Designing a nanobody against holo-[acyl-carrier-protein] synthase

The target is bacterial holo-[acyl-carrier-protein] synthase: MIIGIGNDIFEVTRMKRELERDGESLKRQLFTPREIVYCESKRYPERHFAARFAAKEALLKALSTGLTTEMSWHEVEIQNKQNGQPFFMLSGKILETANRLGANKLFLSLSHTEEWASANVILES

The starting nanobody, numbered sequentially rather than by an antibody scheme: QVQLVESGGGLVQAGGSLRLSCAASGRTDSITIMGWFRQAPGKEREFVAVVRFIFDRTDYAHSVKGRFTISRDNAKNTVYLQMNSLKPEDTAVYYCAVRSLLGPPSSESYWGQGTQVTVSS

The predicted pose of the binder on its target:
């Protein structure tokens, strides 16, 4: 049974500007070391950073149906399977919230262009 | 410690508007999320609206989306809740709250004392 759906769209150029302005501080606040290594290995890192941020926002929207949202950005980590498929690894309070809501399966899809990144999240019991 | 002072509550007829304010003081440099919650008599406290300081991202409870708008003034460490098209079911005590991104359980969140909003039919 689907118990939550979240969507987010984030401007890639905004992510690029903010990361350039604040450098390592903002990057480390928003993303885990594994995520940083992955995104910086890509031809257009800002697109991948924006997509991961959109994914984290989409997850918060999916979880916040009727509840307060609390999150450390590192409690939500996007990883990739060998075939490139993105998926969530959750920890801390966000994992506890997902468990309390009965979200046993999480589905994630990412897309991006040079201007926009999009993320879609489905929570299933 | 963070201190929160809510204001702007009151009595209004259905269809009317109110604007709530929440001023934060004290150790405000670690605040990363501010929001509004409400509790009607005999009901559990429920989420209303939140602004996350990173990129000023907002989110709303479904019941208020399109009618309420959360905003903040960085210079004043103040968050506002503009409430339009008020309905009797919006009657509640409204609480301002702040949370850190790395925050522990809700017991370490800071809450205001609340401001009463009463919407008469």
């Amino acid at each position: 049974m689907i118990i939550g759906i979240g969507n987010d769209i984030f401007e890639v150029t905004r992510m690029k500007r903010e990361l350039e302005r604040d450098g390592e501080s903002l990057k480390r606040q928003l993303f885990t070391p594994r995520e940083i290594v992955y995104c910086e290995s890509k031809r257009y890192p800002e697109r991948h950073f924006a997509a991961r941020f959109a994914a984290k926002e989409a997850l918060l929207k999916a979880l916040s149906t009727g509840l307060t949202t609390e999150m450390s950005w590192h409690e939500v980590e996007i990883q990739n399977k060998q075939n490139g498929q993105p998926f969530f690894m959750l920890s801390g309070k966000i994992l506890e919230t997902a468990n309390r809501l009965g979200a046993n399966k999480l589905f994630l899809s990412l897309s991006h262009t040079e201007e926009w990144a999009s993320a879609n999240v489905i929570l299933e019991s | 410690q963070v201190q929160l002072v809510e204001s702007g509550g009151g009595l209004v007829q259905a269809g009317g508007s109110l604007r709530l304010s929440c001023a934060a003081s004290g150790r405000t440099d670690s605040i990363t999320i501010m929001g509004w919650f409400r509790q009607a008599p005999g009901k559990e406290r429920e989420f209303v609206a939140v602004v996350r300081f990173i990129f000023d991202r907002t989110d709303y409870a479904h019941s208020v989306k399109g009618r309420f708008t959360i905003s903040r003034d960085n210079a004043k460490n103040t968050v506002y809740l503009q409430m339009n098209s008020l309905k009797p079911e919006d009657t509640a005590v409204y609480y301002c709250a702040v949370r850190s991104l790395l925050g522990p359980p809700s017991s370490e969140s800071y809450w205001g004392q609340g401001t009463q909003v009463t919407v008469s039919s």

All structures and effects on binding here are computed, not measured.

Problem: Tighter or looser binding after changing the binder's arginine 52 to glutamine?

Solution: Looser, by prediction. Arg52, in the CDR2 loop, forms a salt bridge with target Glu57 and lies against target Leu60 and Trp73. Neutral glutamine cannot keep that bridge, which may matter in this setting, but the variant has no reliable pose. The starting design remains the reference.

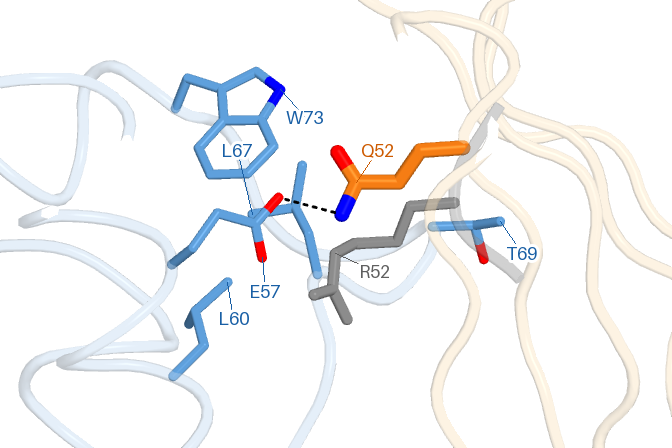
Arginine 52 (gray) to glutamine (orange), with target Glu57, Leu60 and Trp73 (blue). Dashes in these pictures mark polar contacts in a single prediction; the text follows the consensus of the predictions, so the two can differ.

Problem: Would arginine 52 to isoleucine be worth keeping?

Solution: No, predicted binding declines, again without a dependable pose. A branched hydrocarbon apparently cannot replace arginine's reach and charge here.

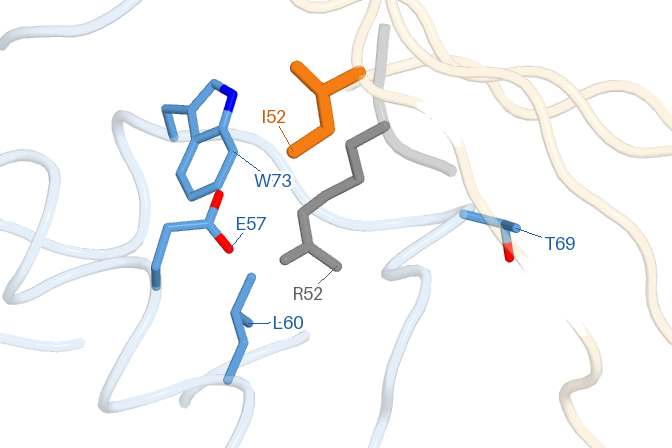
Arginine 52 to isoleucine, with target Glu57, Leu60 and Trp73.

Problem: Does phenylalanine 55 to isoleucine push affinity up or down?

Solution: Far down, in the model. CDR2's Phe55 nestles among target Phe10, Arg14, Met15, Glu18, Leu30 and Phe53, with a backbone hydrogen bond to Arg14. The variant's placement is uncertain, but the loss suggests this partly aromatic pocket needs a broad ring.

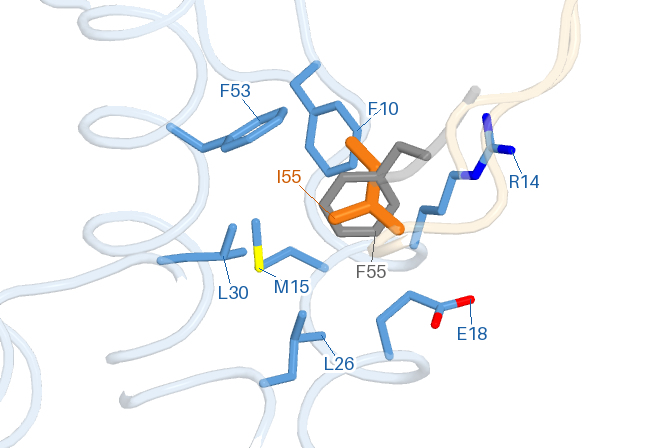
Phenylalanine 55 to isoleucine, with target Phe10, Arg14 and Phe53.

Problem: What would you anticipate from arginine 57 to lysine plus leucine 101 to valine?

Solution: A predicted decline, with no trustworthy pose. CDR2's Arg57 pairs with target Asp8 and rests on target Phe10, Phe53 and Glu57, despite positive Arg14 and Lys61 nearby. CDR3's Leu101 only grazes target Met71 and Ser72. Lysine keeps the charge but lacks arginine's flat tip, a plausible cost, though neither substitution is isolated.

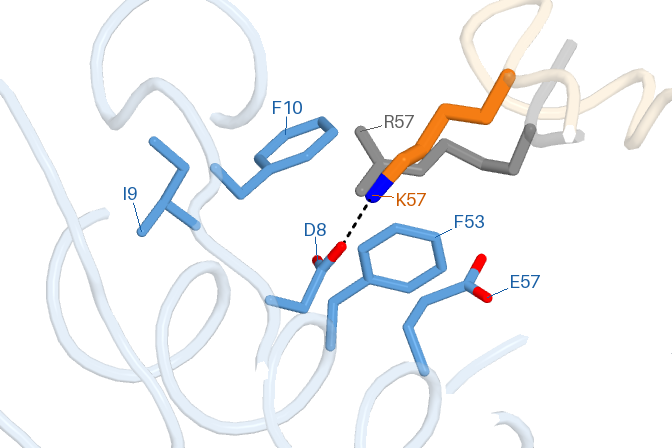
Arginine 57 to lysine, with target Asp8, Phe10, Phe53 and Glu57.

Problem: Tighter or looser after aspartate 59 to serine and serine 106 to arginine?

Solution: Neither, really, as computed, so the reference stands. Position 59 in CDR2 loses its hydrogen bond to target Ser64, while 106 in CDR3 has no lasting contact either way. The binder shifts, shedding some packing at Arg52 and Ile54 as its Arg99 engages target Thr69, perhaps an even trade.

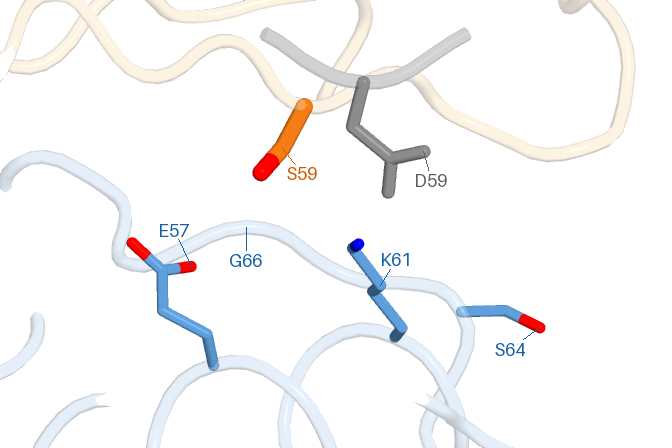
Aspartate 59 to serine, with target Lys61, Ser64 and Gly66.

Problem: Would phenylalanine 55 to serine, arginine 57 to histidine and leucine 101 to tyrosine be worth adopting together?

Solution: No, modelled binding weakens. Serine removes the pocket-filling ring, histidine is unlikely to keep the salt bridge to target Asp8, and tyrosine adds bulk at a marginal contact. The pose is unresolved, and the blame cannot be divided.

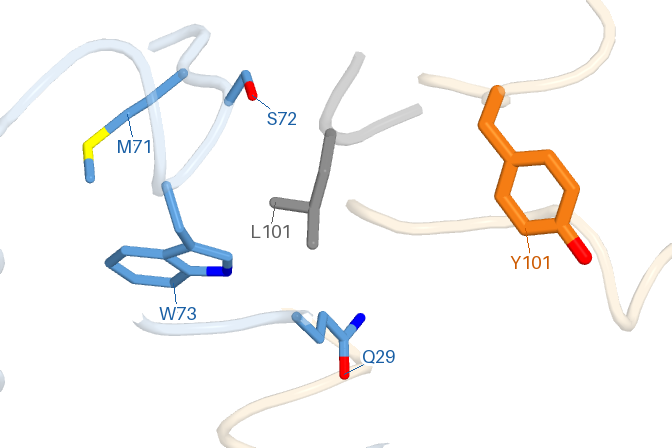
Leucine 101 to tyrosine, laid onto the earlier pose, with target Gln29, Met71 and Ser72.

Problem: Do aspartate 59 to asparagine and leucine 102 to proline move affinity up or down?

Solution: Neither direction, the prediction suggests, and neither is kept. Asn59 trades the bond to target Ser64 for glancing contact with target Leu60, Lys61 and Gly66. CDR3's Pro102 brushes target Ser72, where leucine had no regular partner. The hydrogen bond again looks dispensable.

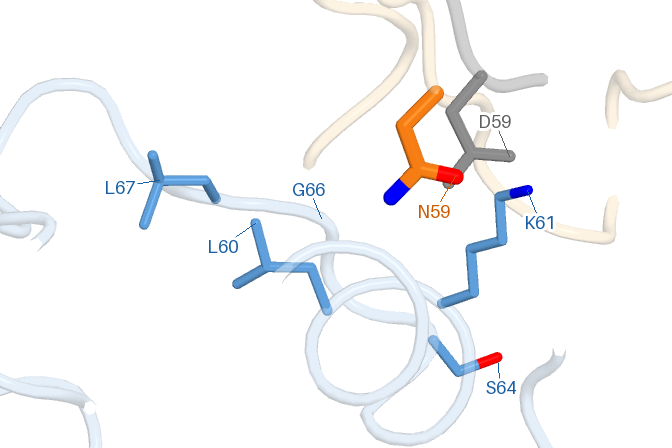
Aspartate 59 to asparagine, with target Leu60, Lys61, Ser64 and Gly66.

Problem: What would you expect from valine 50 to arginine with proline 105 to serine?

Solution: Essentially no predicted change, so the reference holds. Position 50 in CDR2 finds no stable partner either way. Position 105 in CDR3 leaves target Lys93 and skims target Ser72, suggesting that proline's contact is worth little.

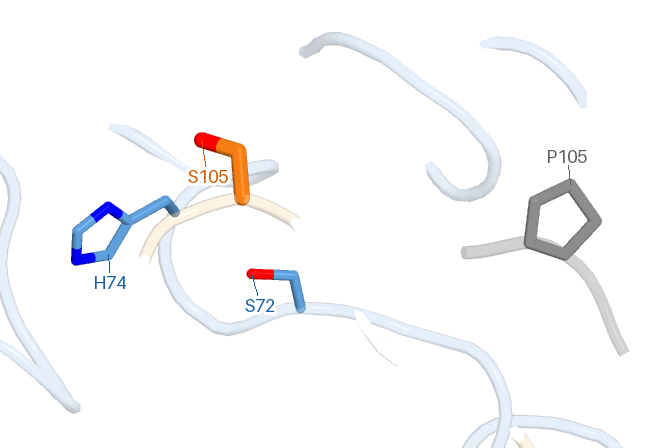
Proline 105 to serine, with the old binder laid onto the new pose beside target Ser72 and His74.

Problem: Tighter or looser after proline 105 to tyrosine and serine 106 to aspartate?

Solution: Tighter, by prediction, and this becomes the reference. Position 105 exchanges target Lys93 for Pro33 and His74, ring-shaped partners that suit an aromatic side chain. Binder Arg99 also settles against target Thr69. Asp106 makes no sustained contact, so tyrosine is the likelier contributor, though this step cannot separate them.

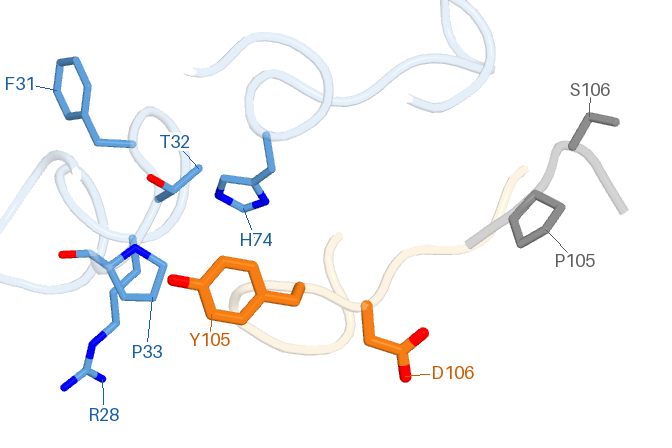
Proline 105 to tyrosine and serine 106 to aspartate, with the old binder laid onto the new pose beside target Pro33 and His74.

Problem: Would tyrosine 105 to phenylalanine be worth keeping?

Solution: No, computed binding declines, and the pose becomes uncertain. Only the hydroxyl is removed, so it seems to matter, although tyrosine's packing against target Pro33 and His74 does not reveal why.

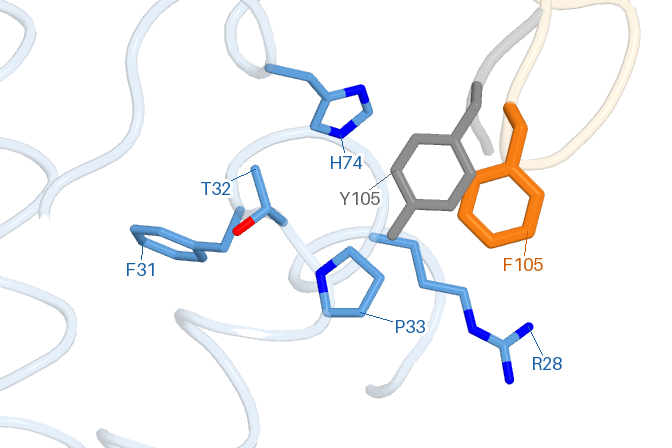
Tyrosine 105 to phenylalanine, laid onto the earlier pose, with target Arg28, Pro33 and His74.

Problem: Does threonine 32 to valine push affinity up or down?

Solution: Neither, in the model, so threonine stays. These similarly shaped side chains in CDR1 both just reach target Gln29, and threonine's hydroxyl appears to add little.

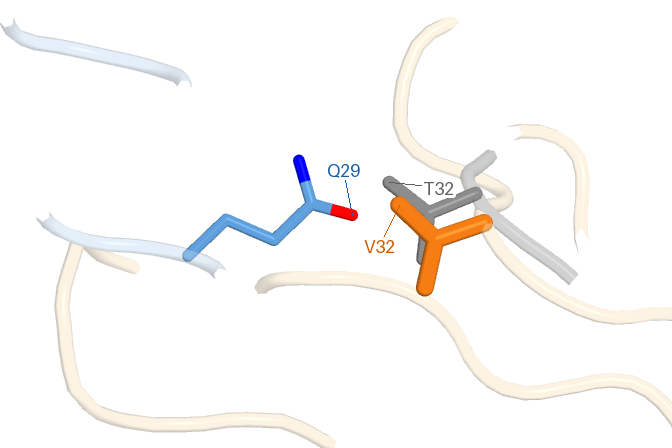
Threonine 32 to valine, with target Gln29.

Problem: What would you anticipate from serine 100 to alanine, leucine 101 to methionine and leucine 102 to threonine?

Solution: A predicted improvement, and all three join the reference. None of these CDR3 residues holds the target steadily, and Leu101's faint touch on target Gln29 disappears. Elsewhere, binder Thr32 closes against Gln29 and framework Phe37 against target Glu70. The benefit may be indirect, since local contacts do not explain it.

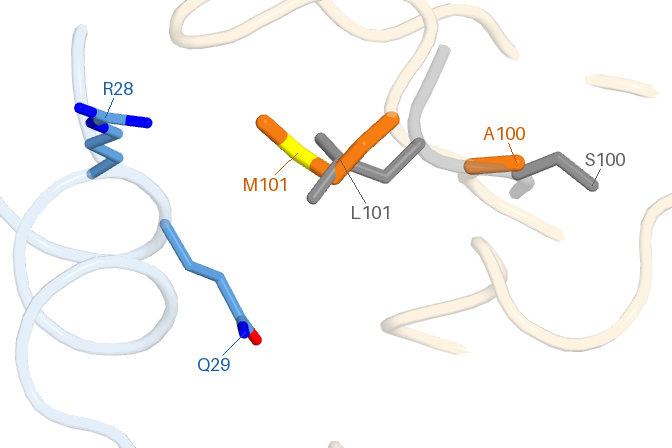
Leucine 101 to methionine and serine 100 to alanine, with target Arg28 and Gln29.

Problem: Tighter or looser after glycine 35 to glutamine, tyrosine 105 to tryptophan and serine 107 to histidine?

Solution: Looser, as modelled. In CDR1, where glycine hardly met the target, Gln35 hydrogen-bonds to the backbone of target Leu67 and Thr69. However, Trp105 keeps target Arg28 and His74 but loses Pro33, and position 107 loses a light touch on target Ser72. Framework Phe37 and Arg45 both release target Glu70. The new hydrogen bonds apparently fail to cover these losses.

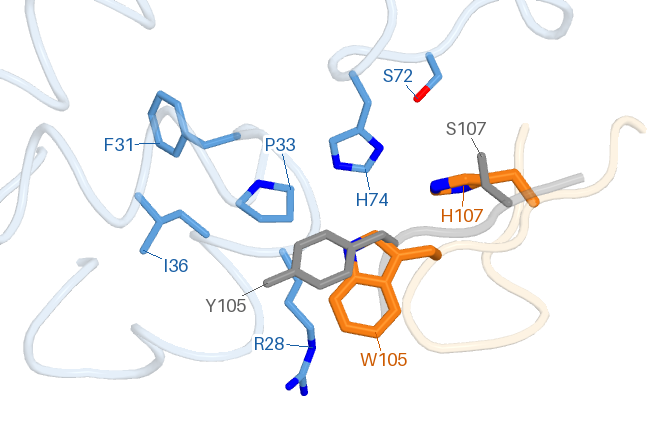
Tyrosine 105 to tryptophan and serine 107 to histidine, with target Arg28, Pro33, Ser72 and His74.

Problem: Would isoleucine 33 to alanine with valine 98 to isoleucine be worth adopting?

Solution: Yes, predicted binding improves, and both carry forward. CDR1's Ile33 pressed on target Leu67 and Thr69, whereas alanine merely skims Thr69, as CDR3's position 98 does before and after. Binder Arg57 also loses packing and its bridge to target Asp8. Less bulk might ease the fit, but the contacts leave the gain unexplained.

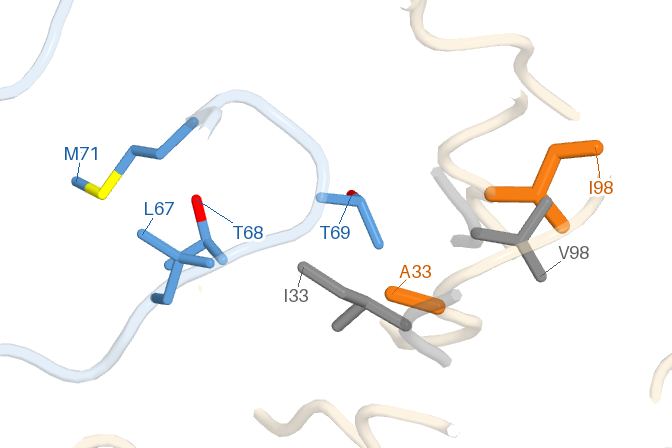
Isoleucine 33 to alanine and valine 98 to isoleucine, with target Leu67 and Thr69.

Problem: Do isoleucine 54 to leucine and tyrosine 105 to glutamate send affinity up or down?

Solution: Down, by prediction. CDR2's Ile54 lies against target Leu26, Gln29 and Leu30, while leucine meets Leu30 and Trp73 in a shifted pose. Glu105 forfeits tyrosine's packing with target Arg28, Pro33 and Ile36 and its backbone hydrogen bond with His74. Losing that anchor is a plausible cause, though leucine may share the blame.

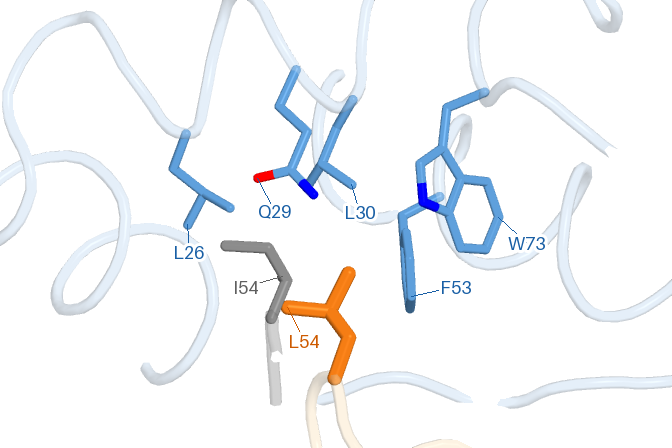
Isoleucine 54 to leucine, with target Leu26, Gln29, Leu30 and Trp73.

Problem: What would you expect from isoleucine 54 to leucine, tyrosine 105 to arginine and glutamate 108 to aspartate?

Solution: A steep predicted decline. The pose shifts similarly, and framework contacts with target Glu70 break. Arg105 hydrogen-bonds to target Ser72 but abandons tyrosine's patch, while CDR3's position 108 stays unengaged. Neither charge seems to replace the ring, although both variants also carry Leu54.

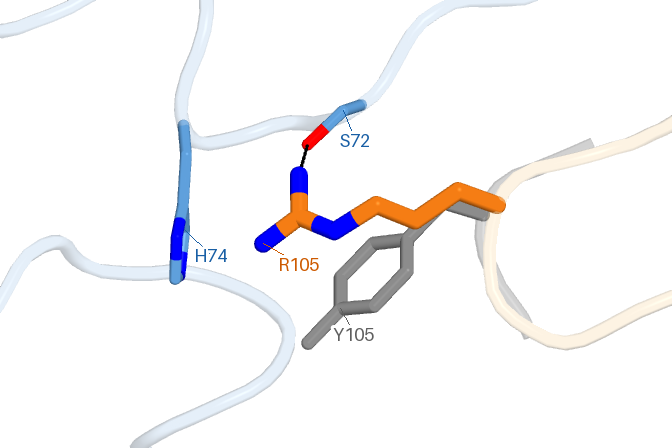
Tyrosine 105 to arginine, with the old binder laid onto the new pose beside target Ser72 and His74.

Problem: Tighter or looser after arginine 52 to glutamine in the current reference?

Solution: Tighter, the model predicts, and it is kept. Gln52 gives up the bridge to target Glu57 and contact with Trp73, but stays against target Leu67 and hydrogen-bonds to its backbone. The same substitution hurt in the first step, so context matters. Binder Arg57 now pairs with target Glu57, which may free position 52 to use a neutral amide.

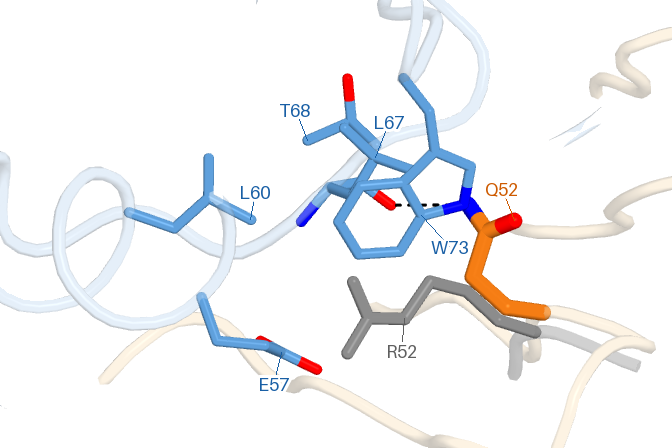
Arginine 52 to glutamine, with target Glu57, Leu67 and Trp73.

This gives the best design, predicted to bind far better than the start: QVQLVESGGGLVQAGGSLRLSCAASGRTDSITAMGWFRQAPGKEREFVAVVQFIFDRTDYAHSVKGRFTISRDNAKNTVYLQMNSLKPEDTAVYYCAIRAMTGPYDSESYWGQGTQVTVSS

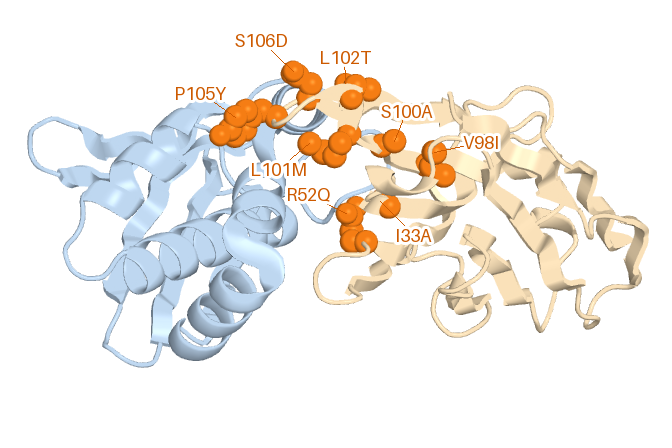
The final complex, with the target pale blue, the binder pale orange and side chains changed from the start as orange spheres.

The predictions favor two aromatic anchors in this confidently modelled interface: Phe55 against target Phe10, Arg14, Glu18 and Phe53, and Tyr105 against target Arg28, Pro33 and Ile36, with a backbone hydrogen bond to His74. Hydrophobic Ile54 covers target Leu26, Gln29 and Leu30, while positive Arg57 meets target Glu57 and Trp73.

Along the target loop from Gly66 to Met71, they favor side chains that donate hydrogen bonds to its backbone, here the binder's Gln52 and Arg99, surrounded by packing from its Phe37, Phe47, Val50, Asp59 and Trp111. Binder Ala33, Ile98, Ala100, Met101, Thr102 and Asp106 have support only in combinations.

They argue against removing the ring at binder position 55, replacing Tyr105 even with another aromatic, or dropping the charge at 52 while the rest of the interface is still in its starting form.